The surface this nanobody covered on its target, a cold-shock domain (CSD) protein, ran from a few beta strands across a short helix and into the neighboring loops. It offered aromatic rings to pack against, with an arginine, lysines and acidic residues around them.

The target sequence: MAERESGVVKWFSDEKGYGFITQNSGGPDLFVTFRAIEGSGFKSLKDGQAVSYEIAQGPKGPQAEHVRVET

The starting nanobody: QVQLVESGGSLVQPGGSLRLSCAASGRTSGIVLMGWFRQAPGKEREFVAAIDSDDGTILYADSAKGRFTLSRDNTKNTVYLQMNSLKPDDTAVYYCAAGVDEYEDDNEEMGIYWGQGTQVTVSS

This is the structural model for those sequences.
């Protein structure tokens, strides 16, 4: 089910191309990679950005997909 | 698990041309992006160009458009950056980057891998 959730970027490393999102719902932190961020190329996020996303299960546990910056 | 080796950096005169190469080895099946960044002394690393491995879409930074051309070999494990009309402002260490997305594999090395860099110096 592709229901969107919201959260805040906990941290994202431009160098490593991944990070974590703190969910507004209080659920577990979600792993996020550069590939999950909407857009093209080597995409990144900044700490503290408000985002929306879909939750999926990946090899590192729960992760975000189709991540969009909401400000 | 992915190693990137750049080559081709050199000293050239303004207006000259140079071709950089980057070869990927190791677990290359998960590479979804390859491209180039550069870092001049005292500046932050900046994006130059990238190619999406799945659909072949190429993106260029504004500073590279019209002067630089990104291409890749038939195996898609080697990318080239042809740099024409070089300016002193292009002086930098050029880094190859590969984006890896292997979320179905027990070897979970997703993220961005970097080469050691190759020096390009444009000096009159």
């Amino acid at each position: 089910m592709a229901e969107r959730e919201s959260g805040v970027v906990k941290w994202f490393s431009d160098e490593k191309g991944y990070g974590f999102i703190t969910q507004n719902s209080g659920g577990p932190d979600l792993f996020v990679t550069f590939r999950a961020i909407e857009g093209s190329g080597f995409k990144s996020l900044k700490d503290g950005q408000a985002v929306s996303y879909e939750i999926a299960q990946g090899p590192k546990g729960p992760q975000a997909e189709h991540v969009r910056v909401e400000t | 698990q992915v190693q990137l080796v750049e080559s081709g950096g050199s000293l050239v005169q303004p207006g000259g041309s140079l071709r950089l190469s980057c070869a990927a080895s190791g677990r290359t099946s998960g590479i979804v992006l390859m491209g180039w960044f550069r870092q001049a002394p005292g500046k932050e690393r900046e994006f130059v160009a990238a190619i999406d491995s799945d659909d072949g879409t190429i993106l260029y930074a504004d500073s590279a458009k019209g002067r630089f051309t990104l291409s890749r070999d038939n195996t898609k494990n080697t990318v080239y950056l042809q740099m024409n009309s070089l300016k002193p402002d292009d002086t930098a260490v050029y880094y190859c980057a590969a984006g890896v997305d292997e979320y179905e594999d027990d070897n979970e090395e997703m993220g961005i891998y970097w080469g050691q860099g190759t020096q390009v110096t444009v000096s009159s």

Every structure and binding outcome here came from computational models of the complex, with nothing measured. Residues are numbered sequentially along each chain, without an antibody scheme. Each design was built on the incumbent, the best one up to that point.

The first design made the edit I112L in the binder's CDR3. The isoleucine lay against target K16, G17, F34 and F42, with a backbone hydrogen bond to K16. The edit was predicted to make a far looser binder than the incumbent. No reliable complex emerged. Leucine is just as large and greasy as isoleucine, so side-chain shape probably mattered here.

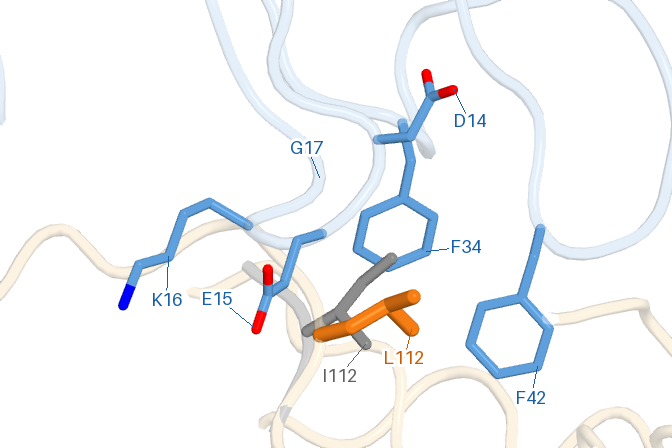
I112L overlaid on the earlier pose, with the old side chain gray, the new one orange, and target D14, E15, K16, G17, F34 and F42 blue. In every panel, a dashed line is a polar contact in that particular model; the discussion ignores those that don't recur across predictions.

G35E in CDR1 came paired with Y103W in CDR3. The glycine had grazed target F42, and the tyrosine target P59. Together the changes badly hurt predicted binding. The binder could not be placed with confidence. Burying a charge beside F42 was a plausible cause, though the bulky tryptophan could not be excluded.

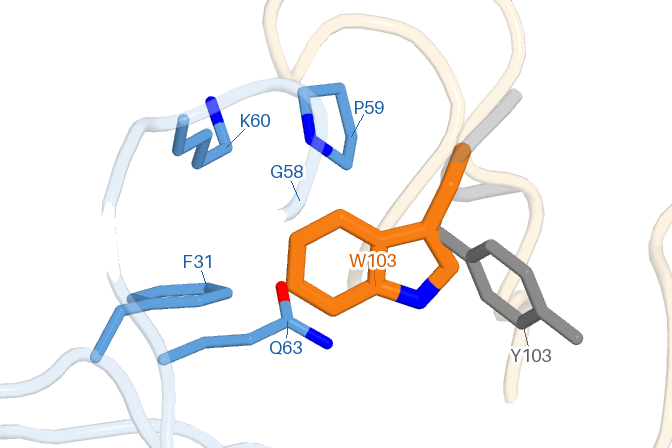
Y103W overlaid on the earlier pose, near target F31, P59, K60 and Q63.

The next design combined L33M with I112K. Binder L33, in CDR1, rested on target F34, G41 and F42, sharing both rings with I112. Predicted affinity was far lower than the incumbent's. The lysine kept the old contacts and added a salt bridge and hydrogen bond to target D14, but binder M33 and V32 both lost touch with F34. The new polar contacts may not have repaid that lost packing.

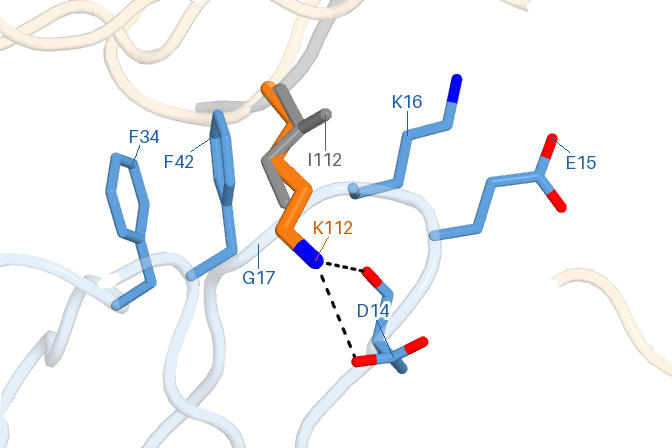
I112K among target D14, K16, G17, F34 and F42.

A98K lengthened a CDR3 alanine that only brushed target F42. With it, the modelled binder gripped the target less well. The lysine made no more contact than the alanine, so it perhaps brought the cost of a long, charged side chain with nothing in return.

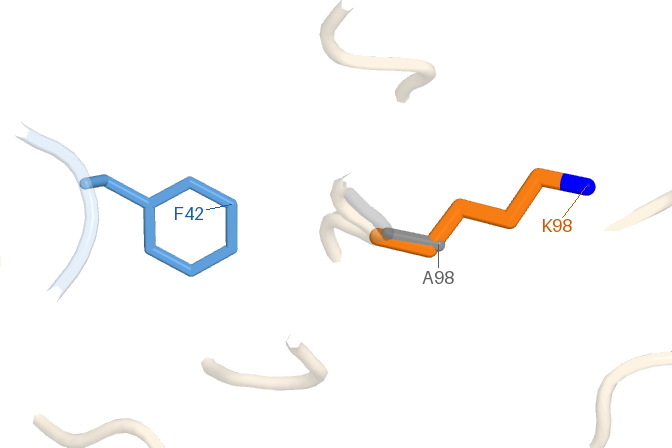
A98K beside target F42.

G99H and E108V both fell in CDR3, where the glycine skimmed target F34 and F42 and the glutamate had no lasting partner on the target. There was reason to expect much weaker binding from this pair. The model found no convincing arrangement. A ring may not have fitted in the glycine's space, although the two edits were not separated.

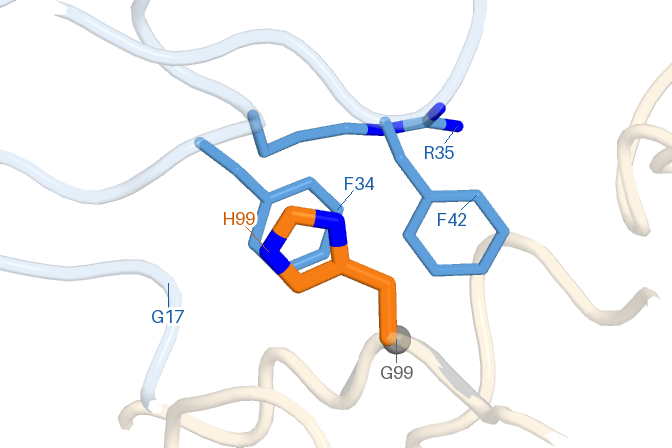
G99H overlaid on the earlier pose, with target G17, F34, R35 and F42.

A98M and V100W enlarged two binder residues that lightly touched target F42 and F34, respectively. Predicted binding trailed that of the incumbent. Both contacts stayed marginal, suggesting that these positions were poorly placed to turn extra bulk into packing.

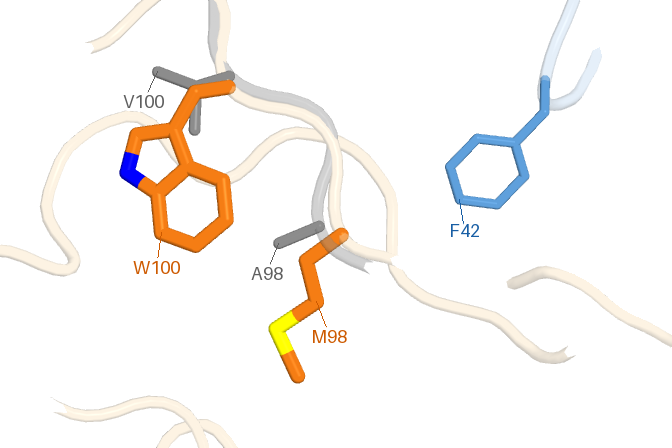
A98M and V100W with target F42.

Another design joined A97L to G99K. Binder A97 sat against target F42, while G99 lay at the edge of both F34 and F42. The prediction was a far looser binder. With no dependable pose to inspect, crowding around the two rings was only an inference, and either edit could have caused it.

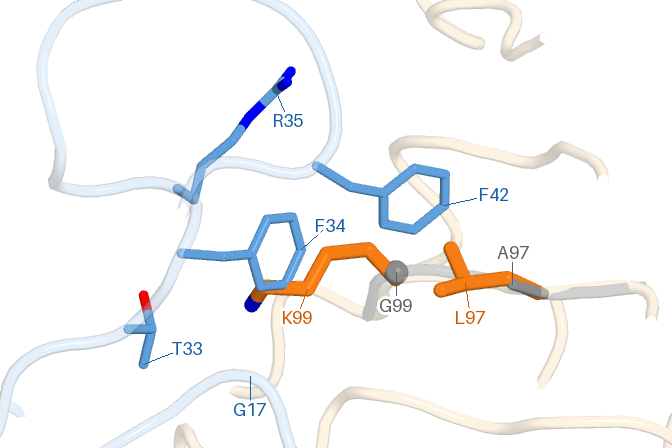
A97L and G99K overlaid on the earlier pose, near target F34, R35 and F42.

Y103V shrank the binder tyrosine that grazed target P59. The change helped predicted binding, and this design became the incumbent. Valine touched P59 just as faintly, so the contacts did not explain the gain. A smaller residue may simply have suited the CDR3 loop.

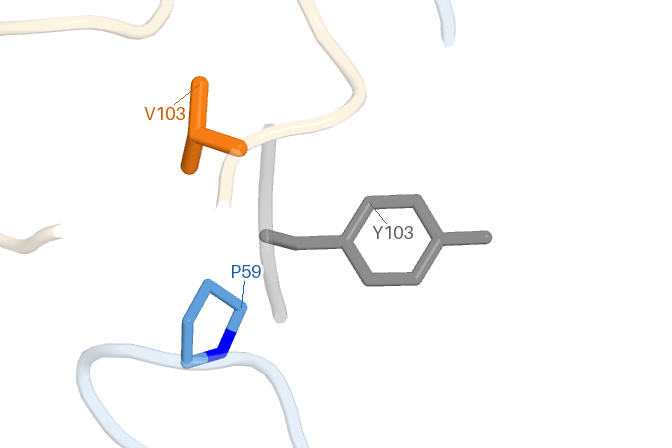
Y103V near target P59, with the old binder overlaid on the new pose.

On that background came A50S and D106I. The CDR2 alanine leaned on target F42, and the CDR3 aspartate only just reached target K60. Computed affinity was higher than the incumbent's, so both edits were carried forward with Y103V. The serine kept the F42 contact, and the isoleucine's backbone formed a hydrogen bond to K60. A better-seated loop could account for the gain, but neither edit was tested alone.

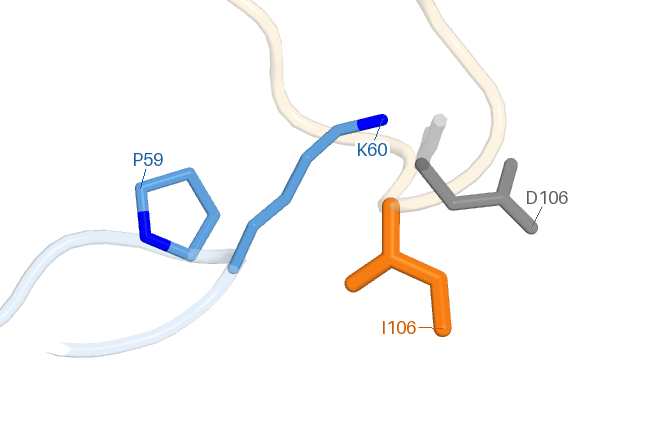
D106I with target P59 and K60.

V32Y and D54Y introduced two tyrosines. Binder V32 had nestled against target F34 and R35, and binder D54 had formed a salt bridge with R35. With these edits, the predicted grip was far worse. Y32 kept its packing and hydrogen-bonded to the R35 backbone, but Y54 found no steady partner. Binder D52 also lost its bridge to R35, while binder D101 gained one and gave up a hydrogen bond to target T33. Breaking up the acidic pair on the arginine probably outweighed the additions.

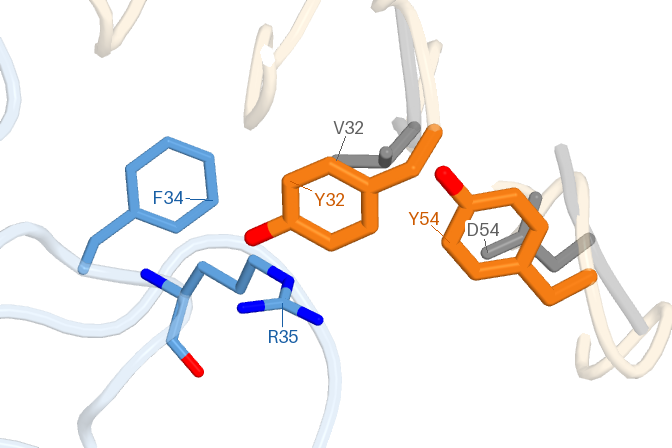
V32Y and D54Y with target F34 and R35.

L33F put an aromatic ring in place of the binder leucine lying across target F34, G41 and F42. Binding was expected to be much weaker. No trustworthy pose resulted. The spot may have been fitted too closely to leucine to accept a different hydrophobic shape.

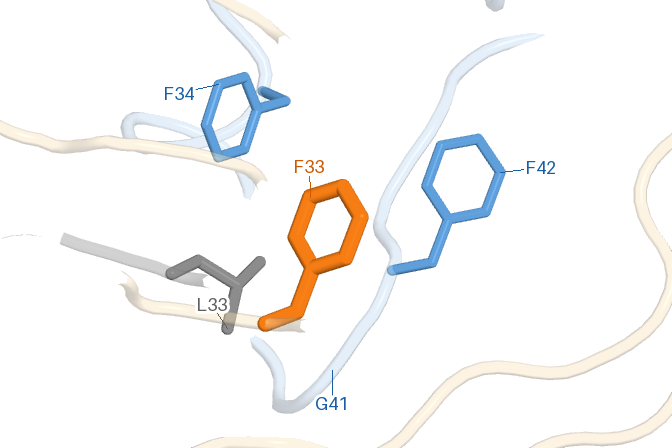
L33F with target F34, G41 and F42.

G111A added a methyl group to a CDR3 glycine in light contact with target K16, G17, Y18 and F34. Modelled binding fell behind the incumbent's. The alanine pressed on G17, Y18 and F34 and made a backbone hydrogen bond with K16, while binder V103 and I106 picked up contacts around target Y18. However, binder V32 left F34, and binder D101 let go of target T33 and R35. The loop seemed to have shifted, trading useful contacts for less valuable ones.

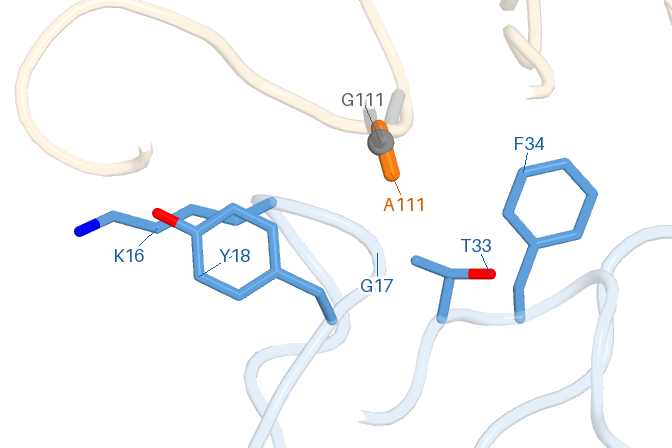
G111A among target K16, G17, Y18, T33 and F34.

G99V changed only the binder glycine that skimmed target F34 and F42. It likely made a far looser binder, according to the prediction. As in the designs with histidine or lysine here, no credible complex formed. This single edit strengthened the inference that the position needed glycine's small size or backbone freedom.

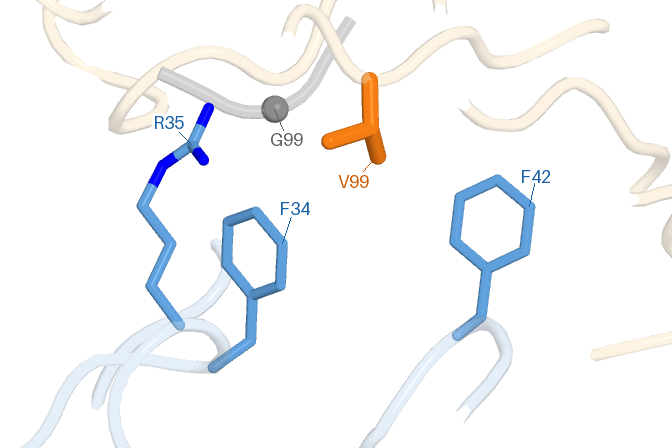
G99V with target F34, R35 and F42.

D52Q replaced a CDR2 aspartate, salt-bridged to target R35, with a longer, neutral amide. The change hurt computed binding. The glutamine merely brushed target G41, and binder D54 lost its own bridge to R35, although binder F47 gained contact with target F42. The two aspartates appeared to hold the arginine as a team.

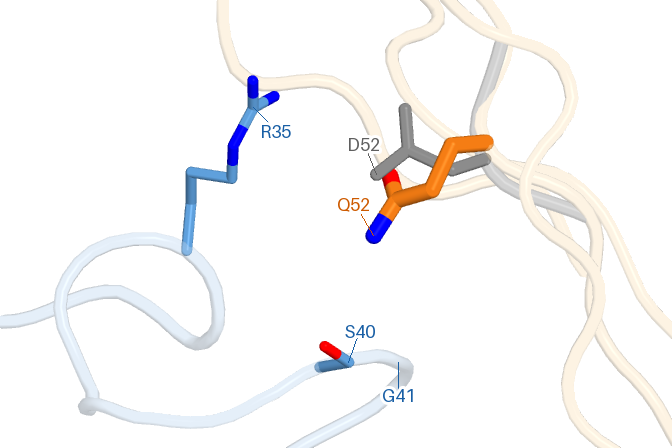
D52Q with target R35, S40 and G41.

E109M arrived with I112Y. Binder E109 had no consistent target contact, whereas I112 still sat among target K16, G17, F34 and F42. Predicted affinity was similar to that of the incumbent, which stayed in place. The methionine made no steady contact. The tyrosine preserved the isoleucine's contacts and added a hydrogen bond to the backbone of target K43, but the bonds from binder D101 to target T33 and binder I106 to target K60 disappeared. Gains and losses may have cancelled. The contacts did not reveal why tyrosine was tolerated in this design when leucine earlier was not.

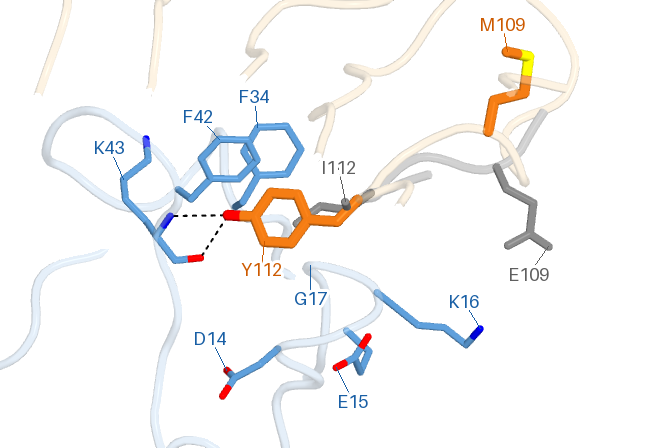
I112Y and E109M with target K16, G17, F34, F42 and K43.

L59Y was combined with D101R. The CDR2 leucine rested on target S40, and the CDR3 aspartate hydrogen-bonded to target T33 while lying against R35. With both edits, the modelled binder held the target far less well. The tyrosine kept the S40 contact and added a hydrogen bond, but the arginine had no stable partner. Binder V32, I106 and M110 lost contacts with target F34, K60 and T33, respectively. Repulsion between the new arginine and R35 may have unsettled the interface, though that edit was not isolated.

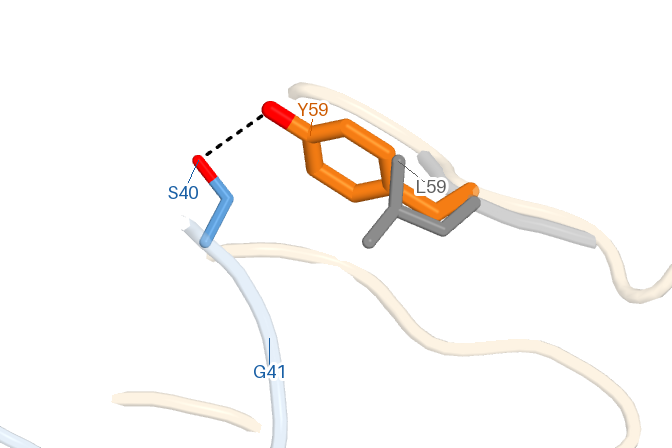
L59Y with target S40 and G41.

The best design overall carried A50S, Y103V and D106I. It was predicted to bind better than the starting nanobody, with moderate confidence in its interface.

Its sequence: QVQLVESGGSLVQPGGSLRLSCAASGRTSGIVLMGWFRQAPGKEREFVASIDSDDGTILYADSAKGRFTLSRDNTKNTVYLQMNSLKPDDTAVYYCAAGVDEVEDINEEMGIYWGQGTQVTVSS

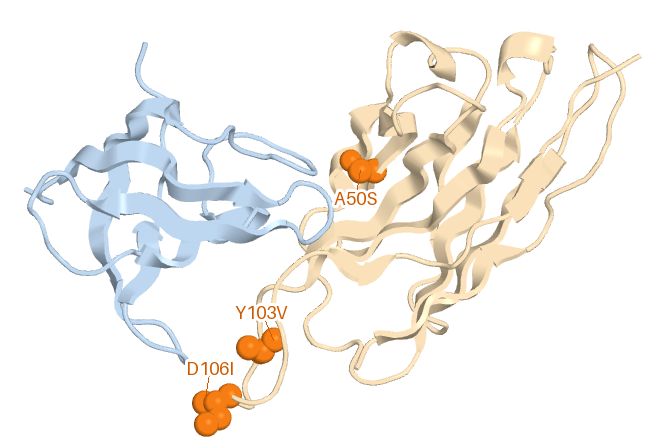
The whole final complex, with the target pale blue, the binder pale orange, and the A50S, Y103V and D106I side chains as orange spheres.

The predictions favored a binder that fitted closely around target F34 and F42. That meant hydrophobic V32, L33, F37 and I112 on the binder, with small residues at 50, 97 and 98 and glycine at 99 and 111. Target R35 was best served by the binder's acidic pair, D52 and D54, with D101 alongside bonding to target T33. Around this center, the backbones of binder I106 and E108 bonded to target K60 and that of I112 to target K16. Binder M110 covered target F31, T33 and P59, and binder W114 met target E15.

The predicted gains came from designs that left this arrangement intact, including one that simply trimmed a peripheral aromatic to valine. The models argued against crowding the binder's small residues beside the two target rings, removing its negative charges near R35, or accepting a new hydrogen bond or salt bridge at the expense of existing packing.